# Mutating a minibinder against a tail completion protein

The target is a tail completion protein: MTYTDPVQVLRDAITRATGVKTVRVLQEGSLPDTWPLPLVHVYGVQSQDLDYERISSIAIDVYAKTPTGSGGVGAEALADQVADALAARPVVGASGWVDSVDVSSRLVVRDVYGVVEVVGLNVDATHRPTD

The starting minibinder: MSESYRIFLLLEMYAFLRQYRVLASRVGDPDMTVEEFDELFEKSNGATDEELEEIYRQMQEALEKVKAKA

Every structure and binding outcome here comes from computational prediction, with nothing measured.

## 1. E3V/R6W

Near the start of the binder's first helix, E3 grazes target V115 and R6 rests on target Y113. Is E3V/R6W predicted to harm or help the complex?

It harms it badly. No reliable bound structure emerges, so contacts cannot explain why.

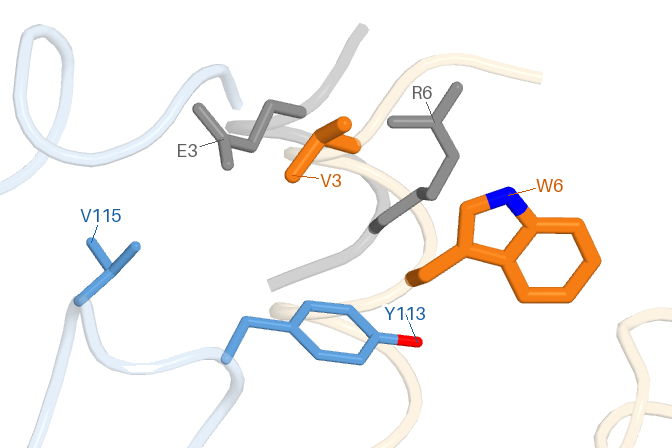
E3V/R6W beside target Y113 and V115, with old side chains gray, new ones orange and target residues blue. These views use one predicted model apiece and draw its polar contacts as dashes; only those that persist from model to model count as bonds in the text.

## 2. Q19F/L23S

Farther along that helix, Q19 touches target Y43 and V45, and L23 touches target V45 and Q46. Is Q19F/L23S expected to bind less or more avidly?

Far less avidly. The candidate cannot be placed with confidence; crowding at 19 or lost hydrophobic contact at 23 could be responsible.

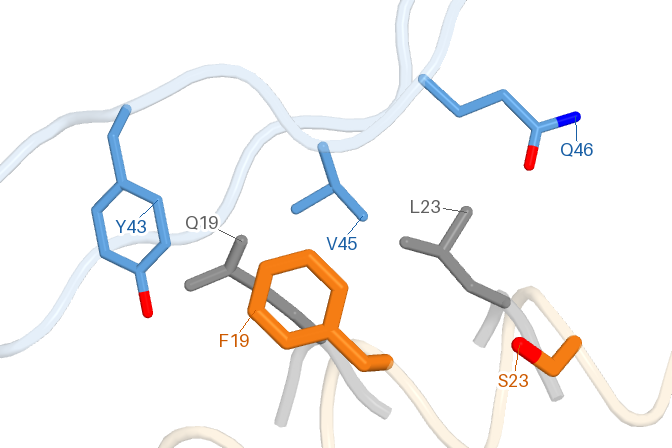
Q19F/L23S near target Y43, V45 and Q46.

## 3. L10I/L11V

Binder L10 lies against target loop residues V112 and Y113, and binder L11 against target Y63. Should we expect L10I/L11V to keep, gain or lose binding?

To lose it heavily, with no convincing complex. Both replacements branch close to the backbone, which may suit a helix less well than leucine.

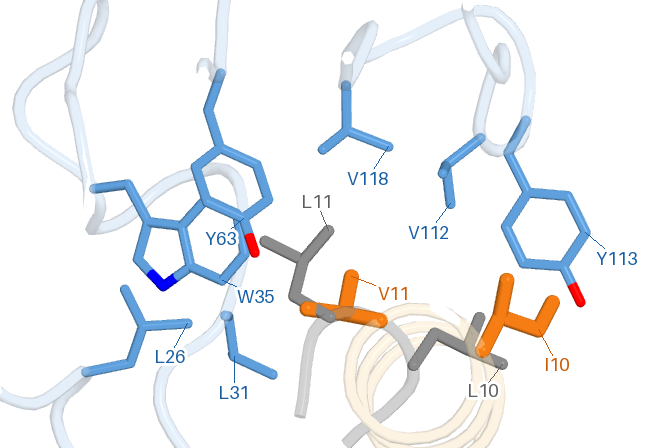
L10I/L11V near target Y63, V112 and Y113.

## 4. R6K/N45L

Binder R6 touches target Y113, while N45, on the binder's second helix, has no steady partner. Predicted gain, loss or no change from R6K/N45L?

A large gain, and this becomes the working design. K6 keeps the tyrosine contact, L45 brushes target R110 and Y113, and binder Y14 gains a hydrogen bond to the target's G120 backbone. Leucine may steady the second helix, but neither mutation can be credited alone.

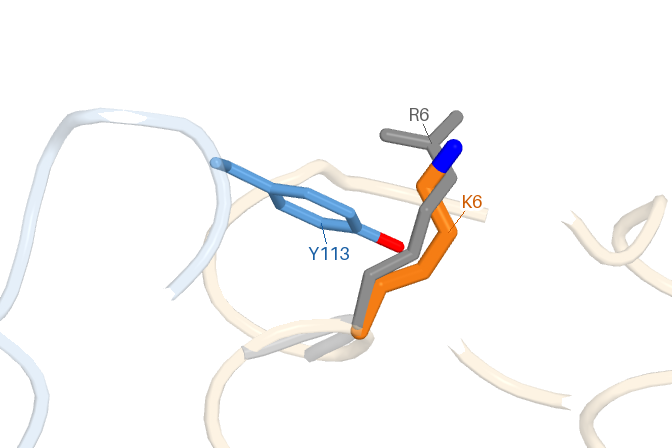
R6K beside target Y113.

## 5. Y5F/E12L

Binder Y5 leans on target E28, and binder E12 skims target L26. Does the prediction find Y5F/E12L harmful or helpful?

Neither, so the working design stays. F5 retains its contact, suggesting the hydroxyl is dispensable, and L12 settles against target L26 without a net benefit.

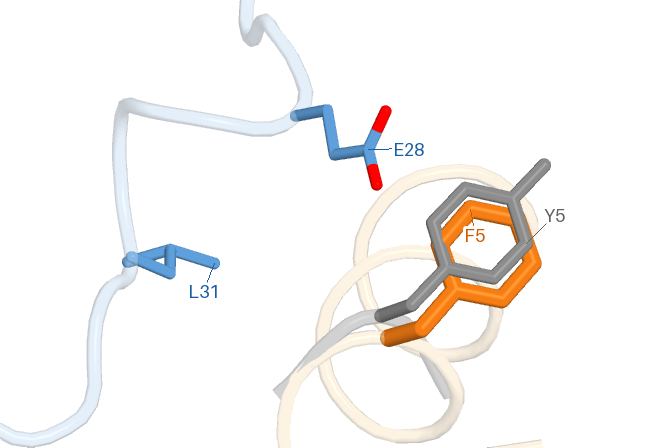
Y5F near target E28 and L31.

## 6. K6H/R18E

Binder K6 touches target Y113. Mid-helix, binder R18 forms a salt bridge with target D61, touches L107 and G120, and hydrogen-bonds to N122 and the L121 backbone. Is K6H/R18E modelled to bind less or more avidly?

About equally, and it is not kept. H6 adds a hydrogen bond to target Y113. E18 faces the like charge of target D61 but hydrogen-bonds to Y43, L121 and N122, so hydrogen bonds may offset the repulsion.

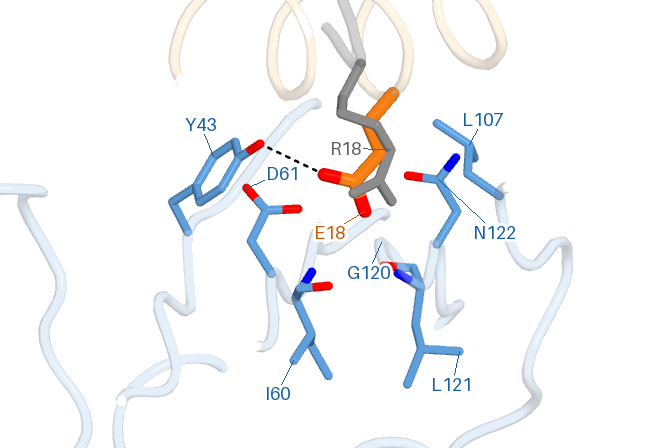
R18E among target Y43, D61, L121 and N122.

## 7. F8V/Q19V

Binder F8 spans target loop residues L26, Q27, E28 and L31, while binder Q19 meets target Y43 and V45. Is F8V/Q19V expected to keep, gain or lose binding?

It is likely to lose a great deal. On the target, V8 now contacts just S30 and V19 just V45, and binder Y5 and A15 lose contacts too. Valine seems too short to cover the same surfaces.

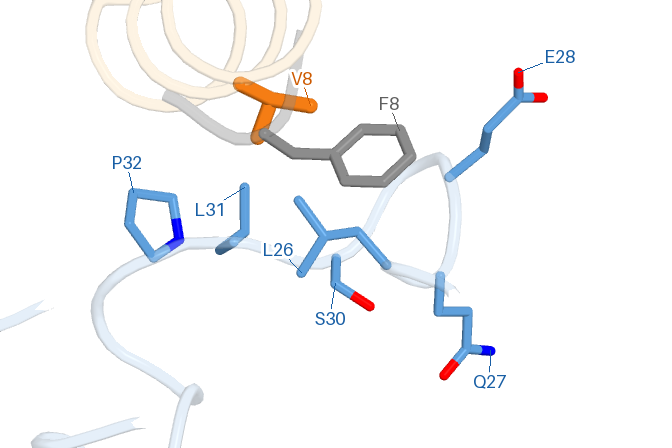
F8V beside target L26, Q27, E28 and S30.

## 8. S4L/R26S

At opposite ends of the first helix, S4 touches target L31 and R26 hydrogen-bonds to target Q46. Computed gain, loss or no change from S4L/R26S?

Essentially no change, so the working design stands. L4 reaches target D33 and W35, while S26 has no lasting contact. Either both positions are forgiving or their effects cancel.

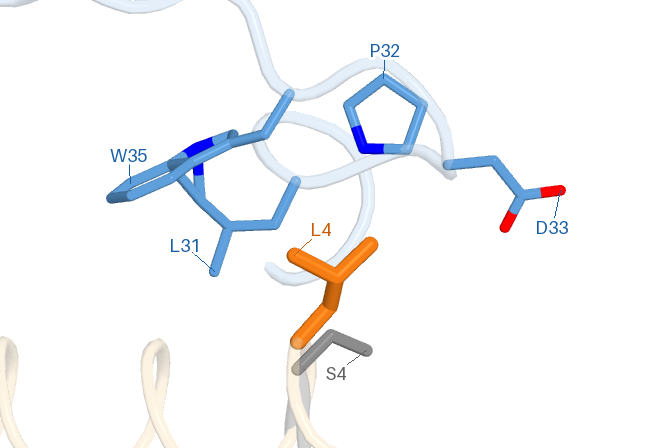
S4L near target L31, D33 and W35.

## 9. L11F/R18I

Binder L11 touches target Y63, and binder R18 bonds with target D61, L121 and N122. Is L11F/R18I harmful or helpful to the modelled complex?

Very harmful, leaving no dependable structure. Isoleucine's side chain cannot make those polar bonds, and phenylalanine may be too bulky at 11.

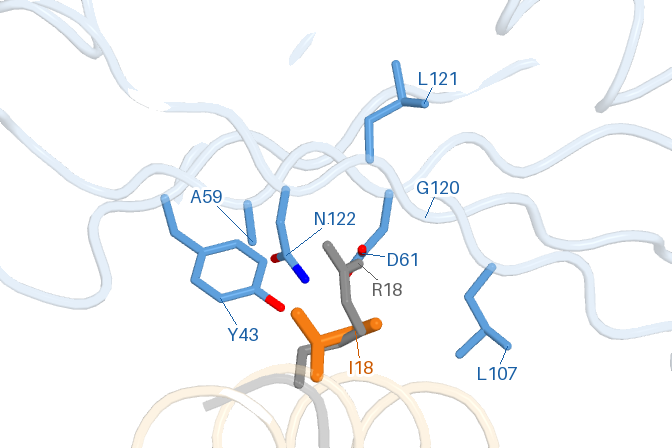
R18I among target D61, L121 and N122.

## 10. L11F/A15Y

A helical turn apart, binder L11 and A15 face target strand residues Y63 and Y43, respectively. Is L11F/A15Y predicted to bind less or more avidly?

Much less avidly, and its placement is uncertain. The added rings may hold the helix away from the target's strands.

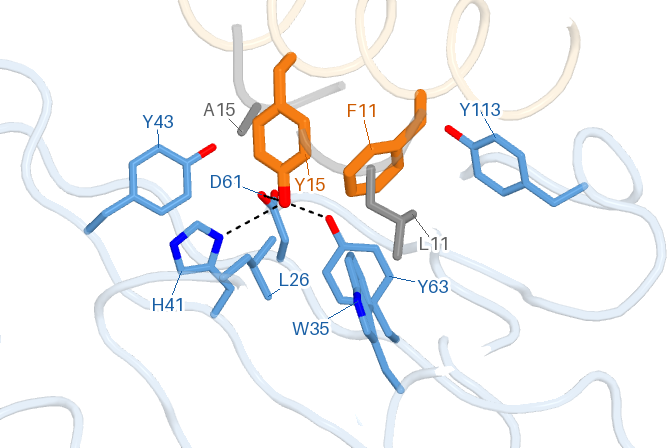
L11F/A15Y facing target Y43 and Y63.

## 11. E3Y/A15W

In the working design, E3 rests on target Y113 and A15 on target Y43. Would we expect E3Y/A15W to keep, gain or lose binding?

To lose it sharply, without a credible bound arrangement. Tryptophan plausibly overfills alanine's space, though E3Y could contribute.

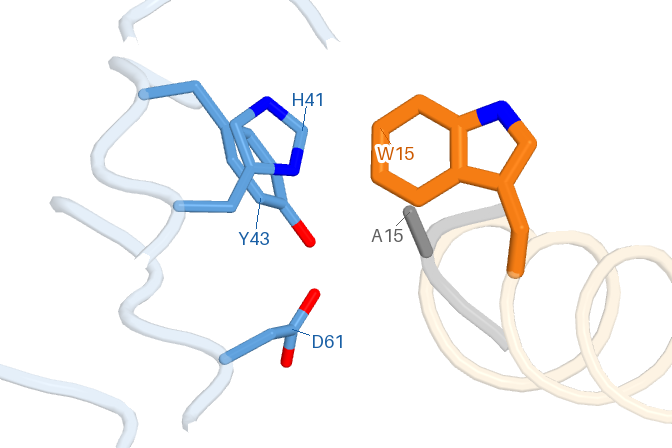
A15W near target H41, Y43 and D61.

## 12. K6P/R26Q

Binder K6 contacts target Y113, and binder R26 bonds to target Q46. Predicted gain, loss or no change from K6P/R26Q?

A large loss, with no trustworthy structure to inspect. Proline disrupts helices and is the likelier cause, since an earlier candidate tolerated losing R26.

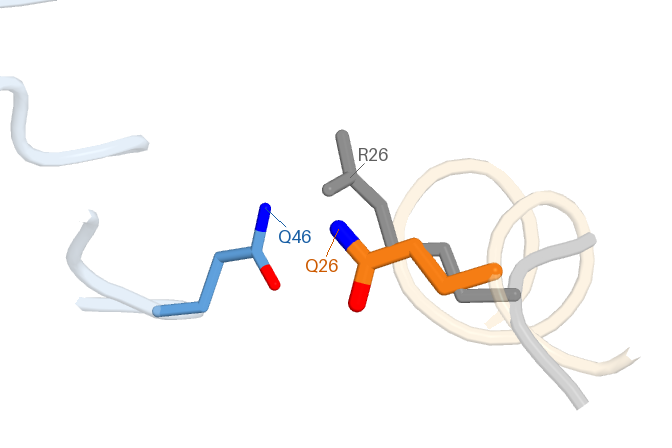
R26Q beside target Q46.

## 13. R18Q/E42D

Binder R18 forms a salt bridge with target D61, as the second helix's E42 does with target R110. Is R18Q/E42D predicted to be harmful or helpful?

Very helpful, and it becomes the working design. Q18 hydrogen-bonds to target D61, N122 and the L121 backbone, while D42 keeps the salt bridge. Binder Y14 and L17 gain contact with target L107, and Y14 also reaches target V119. The shorter side chains may let the binder seat better, though their contributions cannot be separated.

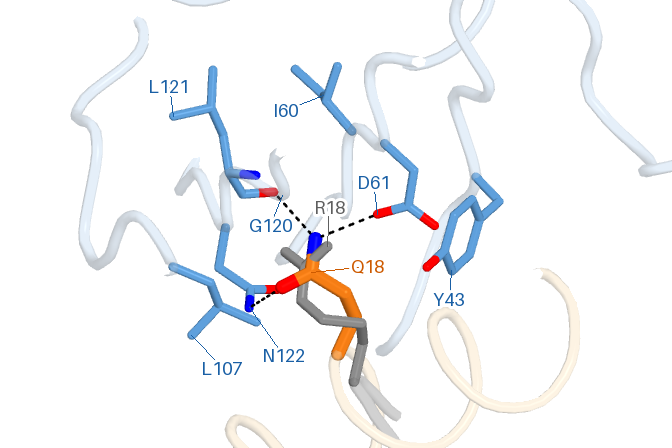
R18Q among target D61, L107, L121 and N122.

## 14. V22S/D42Y

Binder V22 sits against target V45 and N122, and binder D42 pairs with target R110. Is V22S/D42Y expected to bind less or more avidly than the new working design?

Far less avidly, with no well-defined complex. Serine offers less hydrophobic surface and tyrosine lacks the negative charge; either could matter.

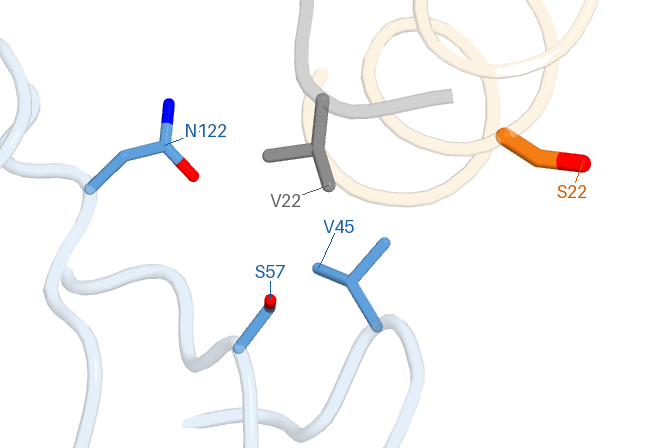
V22S, overlaid on the earlier design's pose, near target V45, S57 and N122.

## 15. A15Y/Q18K

Binder A15 touches target Y43, and binder Q18 bonds to target D61, L121 and N122. Is A15Y/Q18K predicted to keep, gain or lose binding?

It is likely to lose heavily, and the new contacts are unresolved. Bulk at 15 is again suspect, and lysine cannot both donate and accept hydrogen bonds as glutamine's amide does.

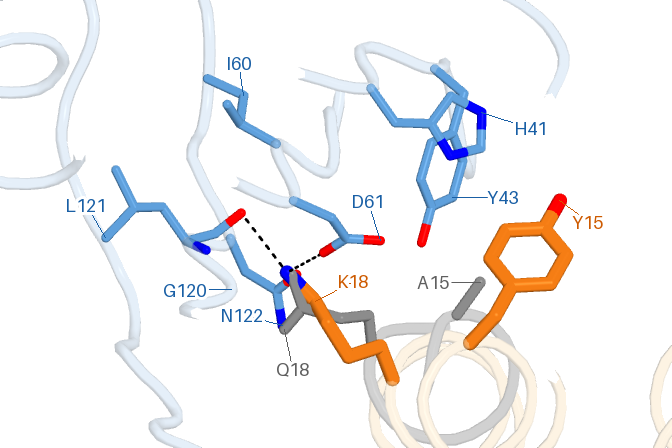
A15Y/Q18K near target Y43, D61 and N122.

## 16. Y14P/A15L

Binder Y14 covers target D61, L107, V118, V119 and G120, hydrogen-bonding to the G120 backbone, while binder A15 meets target Y43. Modelled gain, loss or no change from Y14P/A15L?

A steep loss, with no reliable placement. Proline removes the ring and probably distorts the helix, while leucine may crowd position 15.

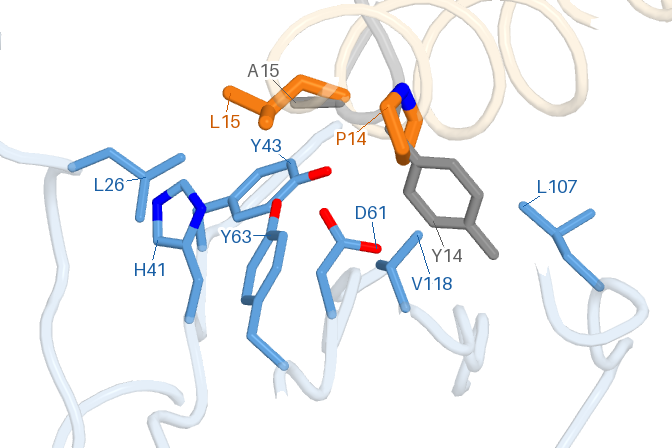
Y14P/A15L near target Y43, D61, L107 and V118.

## 17. Y14K/D38Q

Binder Y14 lies across that same patch, and the second helix's D38 forms a salt bridge with target R110. Is Y14K/D38Q harmful or helpful in the prediction?

Very harmful. K14 pairs with target D61 but touches neither V119 nor G120, Q38 only grazes target R110, and binder Q18 loses a hydrogen bond to target N122. The new salt bridge apparently cannot repay these losses.

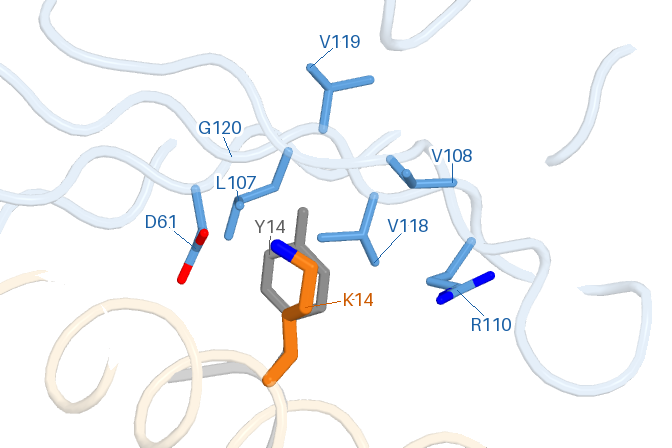
Y14K among target D61, L107, V118 and G120.

## 18. A15R/D42A

Binder A15 rests on target Y43, and binder D42 pairs with target R110. Is A15R/D42A computed to bind less or more avidly?

Much less avidly. R15 reaches target L26 and hydrogen-bonds to target Y63, but binder F8 and Q19 lose contacts and A42 gives up the salt bridge. Arginine may be making room at its neighbors' expense.

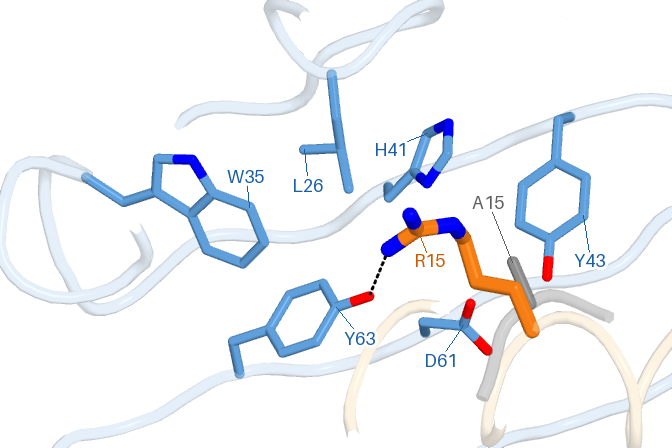
A15R among target L26, Y43 and Y63.

## 19. Y14F/A15S

Binder Y14 hydrogen-bonds to the target's G120 backbone, and binder A15 touches target Y43. Is Y14F/A15S expected to keep, gain or lose binding?

It is likely to keep it, and the working design is unchanged. F14 loses the hydrogen bond but preserves the packing, S15 still meets target Y43, and binder Q18 gains a bond to the target's I60 backbone. The ring at 14 appears to matter more than its hydroxyl.

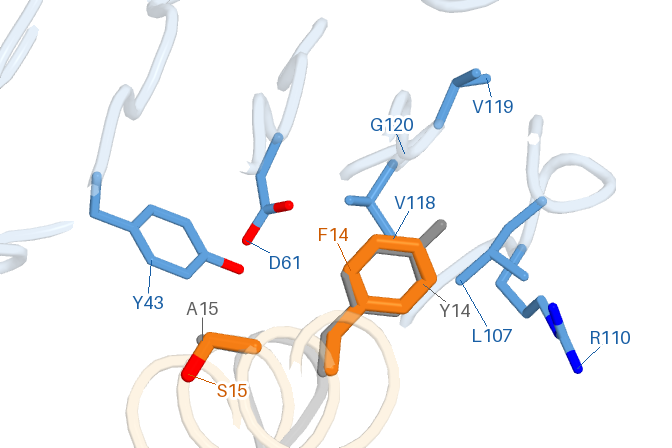
Y14F/A15S near target Y43, V118 and G120.

## What this target wants

The best design carries R6K/R18Q/E42D/N45L and is predicted to bind far better than the start, with a confidently modelled interface: MSESYKIFLLLEMYAFLQQYRVLASRVGDPDMTVEEFDELFDKSLGATDEELEEIYRQMQEALEKVKAKA

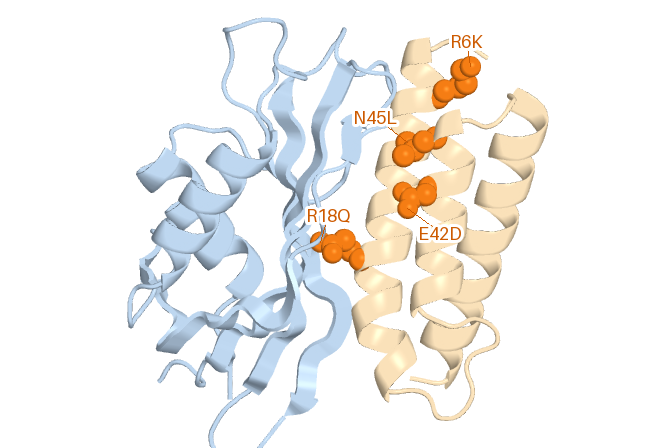
The final complex, with the target pale blue, the binder pale orange and the mutated side chains as orange spheres.

The predictions favor a first helix lying close against the target's strands. At its center they favor an aromatic ring at 14, a small residue at 15 facing target Y43, and a polar side chain at 18, with glutamine bonding to target D61, L121 and N122 in the best design.

Around that center, they favor keeping the binder's hydrophobic F8, L10, L11, V22 and L23, along with Q19. On the second helix, the best design offers acidic D38 and D42 to target R110, and L45 to target V112. Binder positions 4, 5, 12 and 26 look more permissive.

The predictions disfavor bulk at 15, proline in the first helix, trimmed hydrophobic contacts and removal of either acid facing target R110. Because every candidate changes two residues, these preferences for individual positions remain inferences.